A tyrosine on a β-strand of the target, a PAC domain-containing protein from Sphingomonadaceae, offers a broad ring for a binder to rest against. Here the binder is a helical miniprotein of 83 residues. Every structure and outcome below is computed, and none comes from a binding measurement.

Target sequence: MPELERPAGTWQCDLSNDALTWSTPVFELFGIPRGIRVDRRDIVEMYTRESRALLDRLRSEAIAHCSAFTFEAQIRRPDGALRWMRVSADVVCRSGRATYLYGTKQDITDEIDG

Starting binder: NKKVSVDGLTGQQEAIFLFALKMVYLKETGKKSIANNAFNDFFFSAEFDEKIVEAFQNGDFEKGAKLLEEQFDEILKAMEAAQ

Computed backbone of the complex, before any changes:
């Protein structure tokens, strides 16, 4: 039997203050204990340089155009482990103004390493 | 049943509702994507069964998602009519 894929976690970002809200699988993906308030500035530092640059571009384009994106990113957990994730993001736009980002993050390291 | 707009929801509640609605839409239609602008335009202009909006307003997101699934045929018709 093939192994089931890791469950995707959900996330939201309040664009007024960059506050993040995560479900449990996202905390597990980043190797961060639940209950710790995560600061987006600290989280983006966990992305590798190339993944962070791509995130910045895709995020800015989605916010500006009320569009969506999906990409694969690499992060380094606090314990040093490298993980690949598939990030899916959509934008909540009210009258053309972006107010929230939301989406999923799924650990895909086993897909890459397999 | 009584239908209401989403104007009373917080931004976080809107995002969670939109996510749940999108997931039901993709599951029920078999499509791989939906245009984000059209989806947002429908969401903010539509009215939904009061019980659905109340579920998201009260933080009962599982109930809200189940109600969306149960009423999806009606919601899909409204989405198509808005085009």
């Amino acid at each position: 039997m093939p192994e089931l894929e890791r469950p995707a976690g959900t996330w939201q970002c309040d664009l007024s203050n960059d506050a993040l809200t995560w479900s449990t699988p996202v905390f597990e993906l980043f190797g961060i204990p639940r209950g710790i308030r995560v600061d987006r500035r600290d989280i983006v530092e966990m992305y590798t340089r190339e993944s962070r640059a791509l995130l910045d571009r895709l995020r800015s384009e989605a916010i500006a155009h009320c569009s969506a994106f999906t990409f694969e990113a690499q992060i380094r957990r606090p314990d040093g482990a490298l993980r690949w994730m598939r990030v899916s993001a959509d934008v909540v736009c009210r009258s053309g103004r972006a107010t929230y980002l939301y989406g999923t993050k799924q650990d895909i390291t086993d897909e890459i390493d397999g | 049943n009584k239908k209401v707009s989403v104007d009373g929801l917080t931004g976080q509640q809107e995002a969670i509702f939109l996510f749940a609605l999108k997931m039901v839409y993709l599951k029920e239609t078999g499509k791989k994507s939906i245009a984000n602008n059209a989806f947002n335009d429908f969401f903010f202009s539509a009215e939904f069964d009061e019980k659905i909006v109340e579920a998201f307003q009260n933080g009962d997101f599982e109930k809200g998602a189940k109600l969306l699934e149960e009423q999806f045929d009606e919601i899909l018709k409204a989405m198509e009519a808005a085009q």

That tyrosine, Tyr102, lies against the binder's first helix, while the second helix meets the target strand running from Val91 to Arg94. Each mutant is compared with the reference, the best design so far, which at first is the starting binder.

## Mutant 1: F44A

Phe44, on binder helix 2, lies against target Val92, Cys93 and Arg94. Replacement with alanine greatly reduces predicted binding. No reliable pose emerges, probably because a methyl group cannot cover the surface that the ring does.

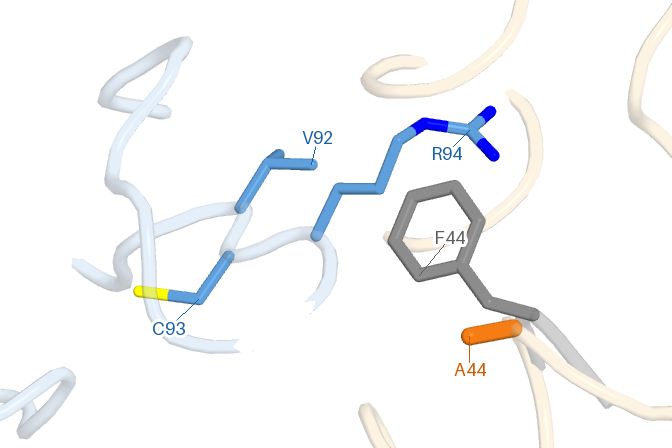
F44A is laid onto the reference pose beside target Val92, Cys93 and Arg94, with the old side chain gray, the new one orange and target residues blue. In every panel, a dashed line is a polar contact in that particular model; the text follows the consensus of the predictions, so the two can differ.

## Mutant 2: K22H

Lys22 of binder helix 1 forms a salt bridge with target Asp90. The histidine mutant underperforms badly in silico, and its placement is uncertain. Shorter and mostly neutral, histidine is unlikely to maintain the charge pair.

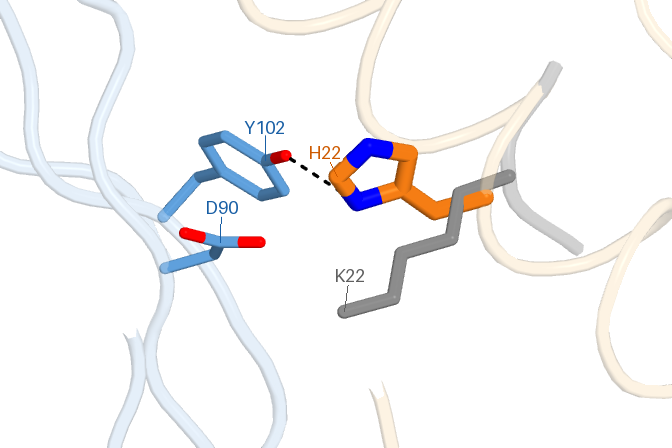
K22H is shown with target Asp90 and Tyr102.

## Mutant 3: N40F

Asn40, on binder helix 2, hydrogen-bonds to the backbone of target Val91 and Cys93. With phenylalanine here, predicted binding is sharply reduced. The complex cannot be modelled with confidence, plausibly because a bulky ring offers those backbone groups no polar partner.

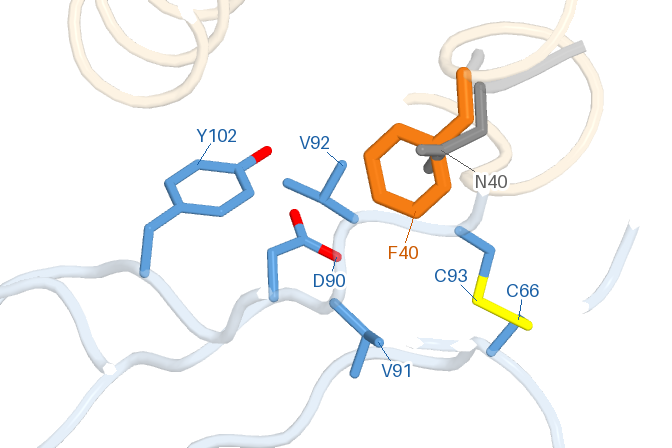
N40F appears with target Cys66, Asp90 to Cys93, and Tyr102.

## Mutant 4: F44Y

This replacement adds a hydroxyl to the binder ring that covers target Val92, Cys93 and Arg94. Predicted binding is much reduced, and no convincing pose remains. The site may lack room or a hydrogen-bond partner for the polar tip.

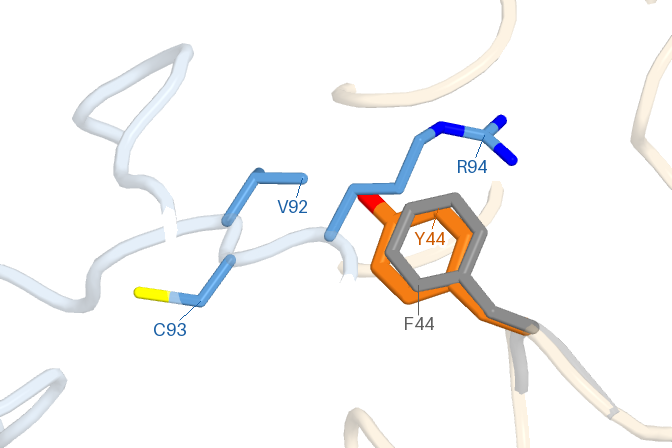
F44Y is overlaid on the reference pose near target Val92, Cys93 and Arg94.

## Mutant 5: Q12F

The binder's Gln12, on helix 1, rests against target Tyr100. Phenylalanine underperforms by a wide margin in silico. With no dependable pose the cause is unclear, though a rigid ring may not fit where a flexible amide does.

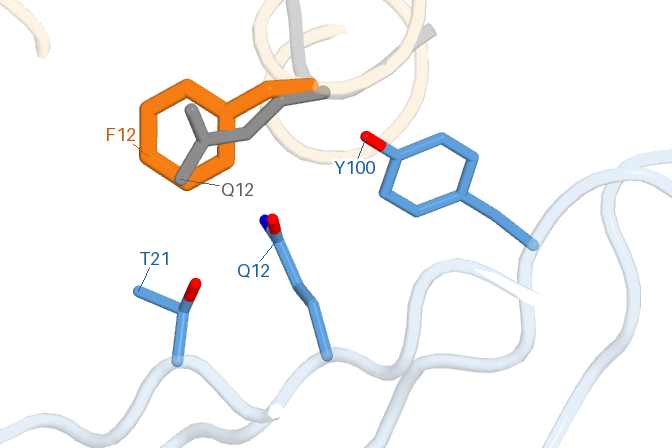
Binder replacement Q12F is shown with target Gln12, Thr21 and Tyr100.

## Mutant 6: F44Q

Glutamine takes the place of binder Phe44 against target Val92, Cys93 and Arg94. Predicted binding is strongly reduced, leaving the pose unresolved. Together with alanine and tyrosine, this suggests that the patch needs a side chain both large and nonpolar.

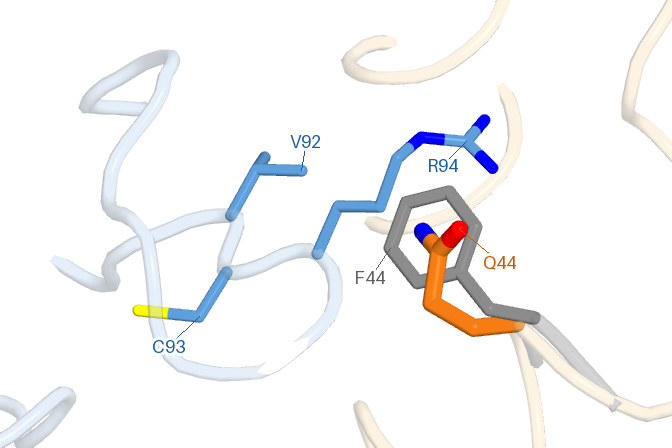
F44Q is superimposed on the reference pose at target Val92, Cys93 and Arg94.

## Mutant 7: L68I

Leu68, on binder helix 4, has no lasting contact with the target. The isoleucine mutant far outperforms the reference in silico and becomes the new reference. Ile68 makes no lasting contact either, so its contacts do not explain the gain. Moving the side-chain branch might adjust how the binder's helices pack.

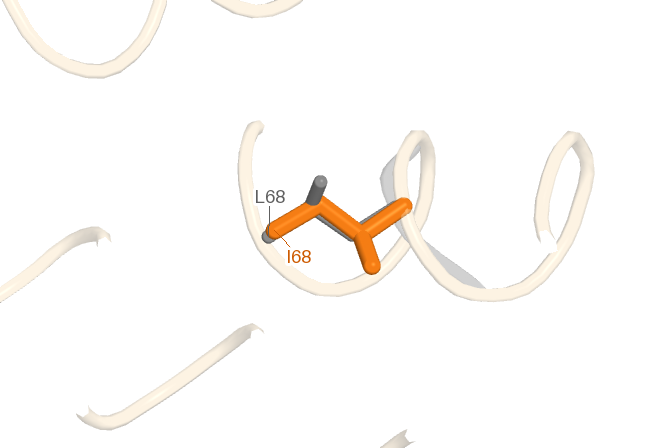
L68I is shown with no target residue near enough to draw.

## Mutant 8: F19W

Phe19 of binder helix 1 touches target Thr10, Tyr102 and Thr104. Enlarging it to tryptophan greatly reduces predicted binding. The indole keeps target Thr10 and Tyr102 and reaches Met1, but loses Thr104, suggesting that it is too large to sit as the smaller ring does.

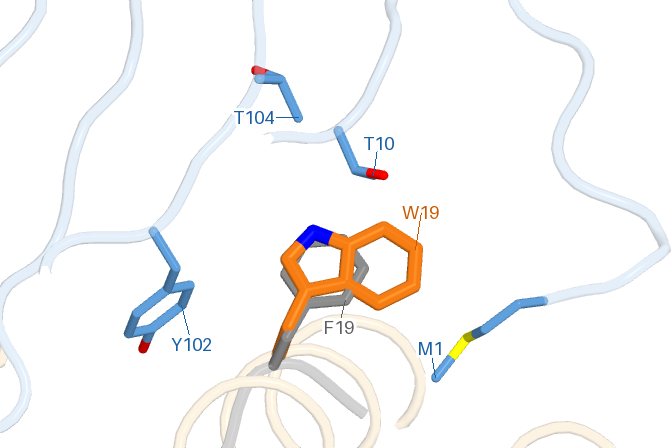
F19W appears with target Met1, Thr10, Tyr102 and Thr104.

## Mutant 9: L18H

Leu18, on binder helix 1, nestles against target Val92 and Tyr102. Histidine underperforms heavily in silico, although it keeps both neighbours and hydrogen-bonds to Tyr102. Elsewhere, binder Gln12 loses the hydrogen bond it makes to target Thr21 in the reference, while binder Ala15 and Phe19 part from target Tyr102 and Thr104, respectively. The new bond seems to come at the cost of the whole helix's fit.

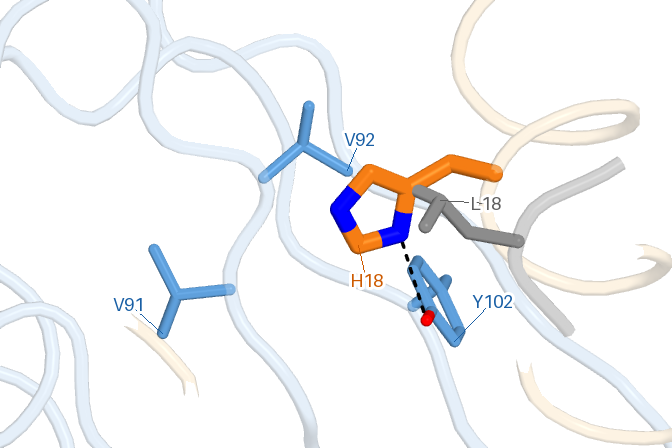
L18H is shown beside target Val91, Val92 and Tyr102.

## Mutant 10: N40Q

Glutamine lengthens binder Asn40, which bonds to the backbone of target Val91 and Cys93, by one methylene. Predicted binding is severely reduced, and no trustworthy pose is found. Since the amide survives, reach probably matters as well as polarity.

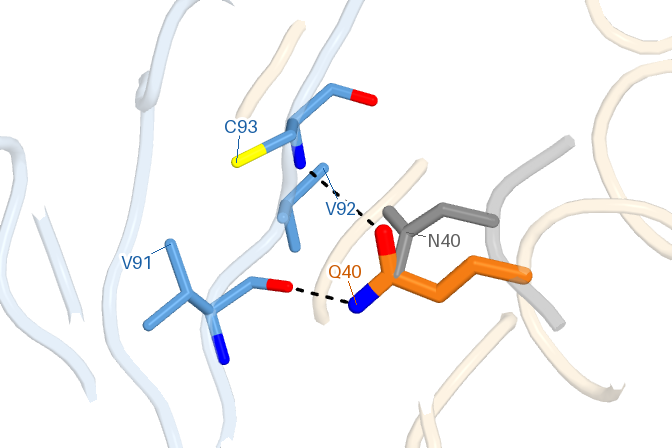
N40Q is drawn with target Val91, Val92 and Cys93.

## Mutant 11: F39L

Phe39, on binder helix 2, only grazes target Tyr102. Leucine improves predicted binding, and the reference now carries both F39L and L68I. Leu39 remains just as marginal a contact, but neighbouring Asn40 now also packs against target Val92 and Cys93. The smaller side chain may let the helix settle more snugly.

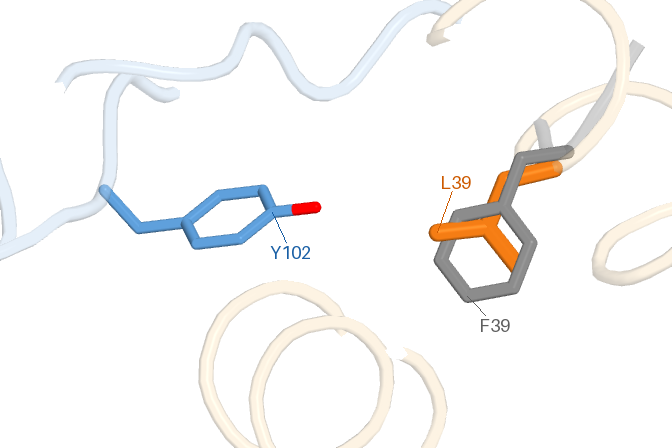
F39L is shown near target Tyr102.

## Mutant 12: Q71N

Gln71 of binder helix 4 makes no persistent target contact. When it is shortened to asparagine, predicted binding is essentially unchanged, and the reference keeps glutamine. Asn71 does not engage the target either, which probably makes the conservative replacement easy to tolerate.

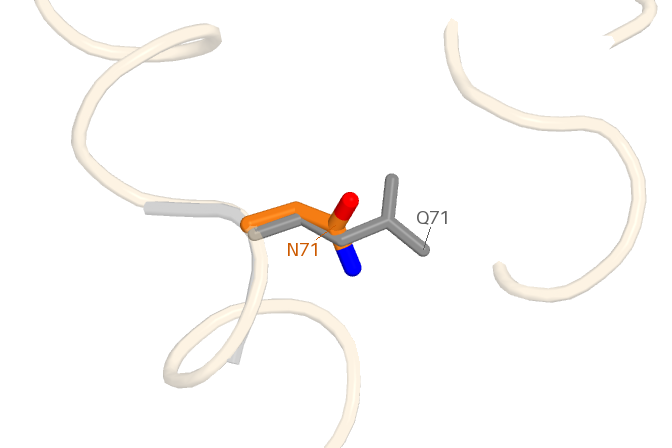
Q71N appears without target residues, none being close enough to draw.

## Mutant 13: N40F

Phenylalanine again replaces binder Asn40, which now combines backbone hydrogen bonds to target Val91 and Cys93 with packing against Val92 and Cys93. The mutant greatly underperforms in silico, once more without a reliable pose. The carried replacements apparently cannot compensate for losing this short amide.

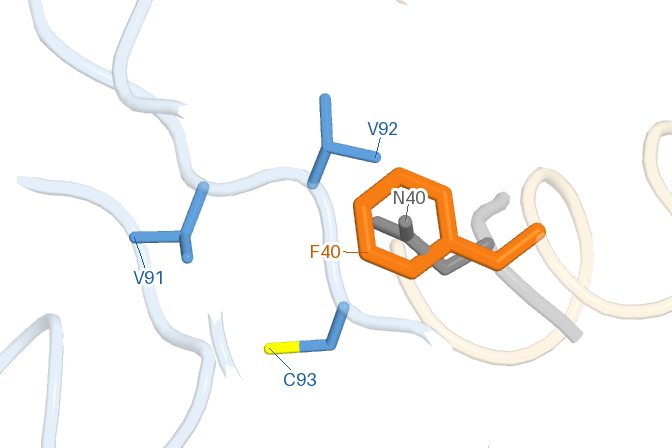
N40F is shown with target Val91, Val92 and Cys93.

## Mutant 14: A15G

Ala15, on binder helix 1, sits against target Tyr100 and Tyr102. Removing its methyl group sharply reduces predicted binding. Glycine merely brushes target Gln12, Val92 and Tyr102, and binder Gln12 trades its hydrogen bond to target Thr21 for a backbone hydrogen bond with target Gln12. Lost packing and glycine's weak helix propensity may both contribute.

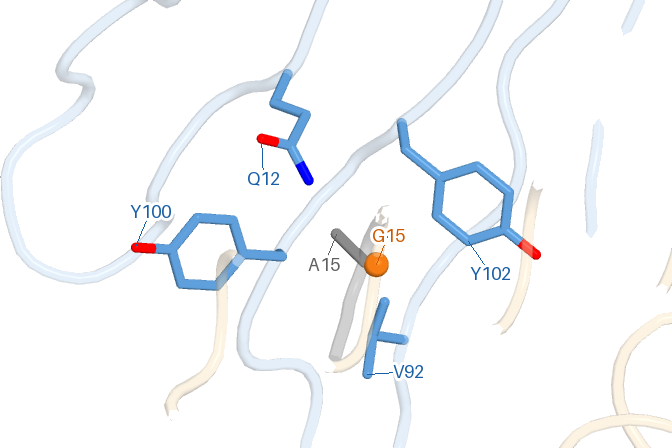
A15G is drawn among target Gln12, Val92, Tyr100 and Tyr102.

## Mutant 15: L18F

Phenylalanine replaces binder Leu18 beside target Val92 and Tyr102. Predicted binding is much reduced. The ring retains only Val92, and binder Gln12, Ala15 and Phe19 lose target Thr21, Tyr102 and Thr10, respectively. As with histidine, a flat ring seems to unseat the helix, pointing to shape rather than polarity alone.

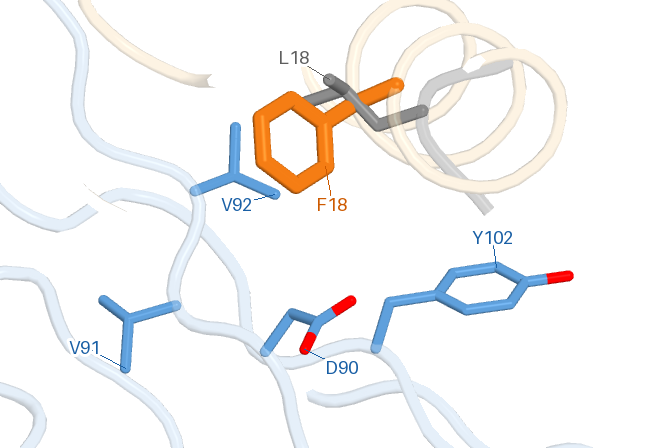
L18F appears with target Asp90, Val91, Val92 and Tyr102.

## Mutant 16: F19H

Histidine replaces binder Phe19 against target Thr10, Tyr102 and Thr104. Predicted binding is about unchanged, so the reference stays. His19 keeps target Thr10 and Tyr102 and meets Gly103 instead of Thr104, while binder Asp7 loses its salt bridge to target Arg94. Given the tryptophan result, ring size appears to matter more here than hydrophobicity.

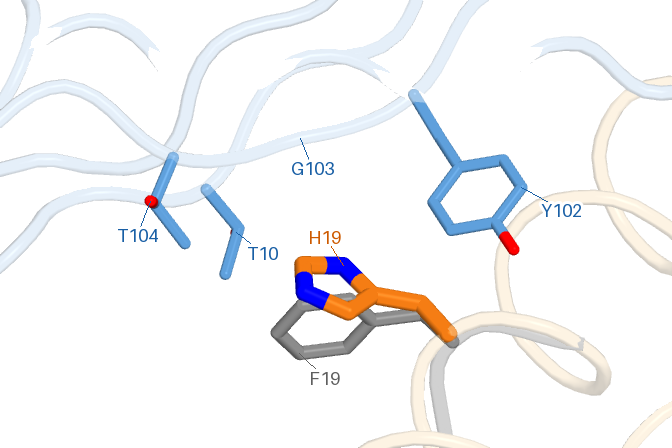
F19H is shown with target Thr10, Tyr102, Gly103 and Thr104.

## Mutant 17: A15Y

Binder Ala15, tucked against target Tyr100 and Tyr102, becomes tyrosine. In silico, the mutant underperforms severely. No clear pose results, most likely because a phenol ring overfills a space suited to a methyl group.

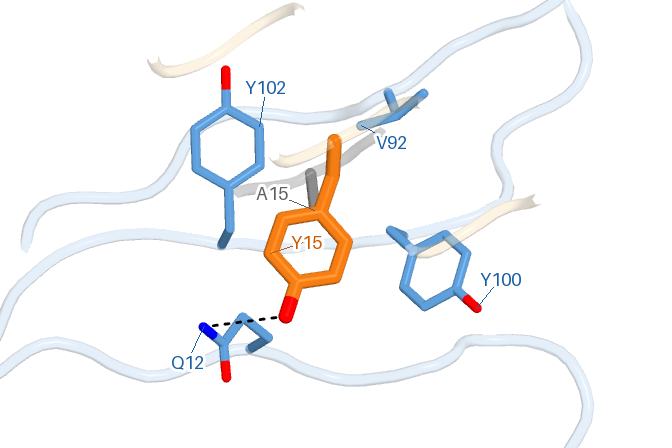
A15Y is drawn with target Gln12, Val92, Tyr100 and Tyr102.

## The final design

The best design overall carries L68I and F39L and far outperforms the starting binder in silico.

Final binder: NKKVSVDGLTGQQEAIFLFALKMVYLKETGKKSIANNALNDFFFSAEFDEKIVEAFQNGDFEKGAKLIEEQFDEILKAMEAAQ

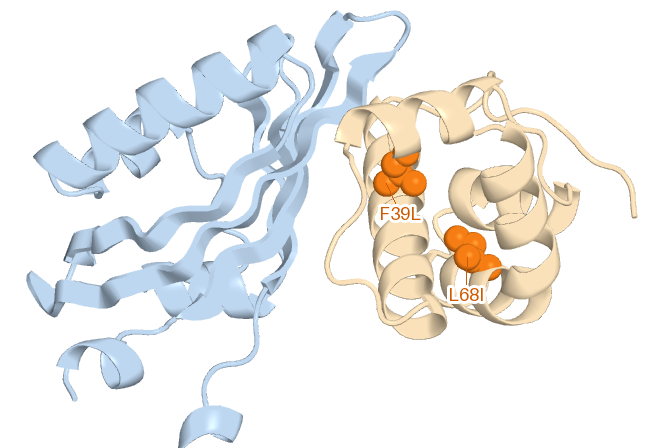
The final complex shows the target in pale blue and the binder in pale orange, with the F39L and L68I side chains as orange spheres.

## What the target wants

On binder helix 1, the predictions favor a close fit around target Tyr102: alanine at 15, leucine at 18 and a single ring, phenylalanine or histidine, at 19. Flanking these, glutamine at 12 suits target Thr21 and Tyr100, and lysine at 22 pairs with target Asp90. Binder Asp7 and Glu14 form modelled salt bridges with target Arg94, though neither is tested by replacement.

On helix 2, they favor asparagine at 40 to hydrogen-bond with the target backbone and phenylalanine at 44 to cover target Val92 to Arg94. Binder Asn36, also untested, bonds to the backbone of target Cys66 and Val91.

The predictions disfavor rings at binder positions 12, 15, 18 and 40, glycine at 15, tryptophan at 19, histidine at 22, a longer amide at 40, and small or polar side chains at 44. They favor keeping the main contacts intact, with leucine at 39 and isoleucine at 68, two residues that have little or no contact with the target and probably help indirectly.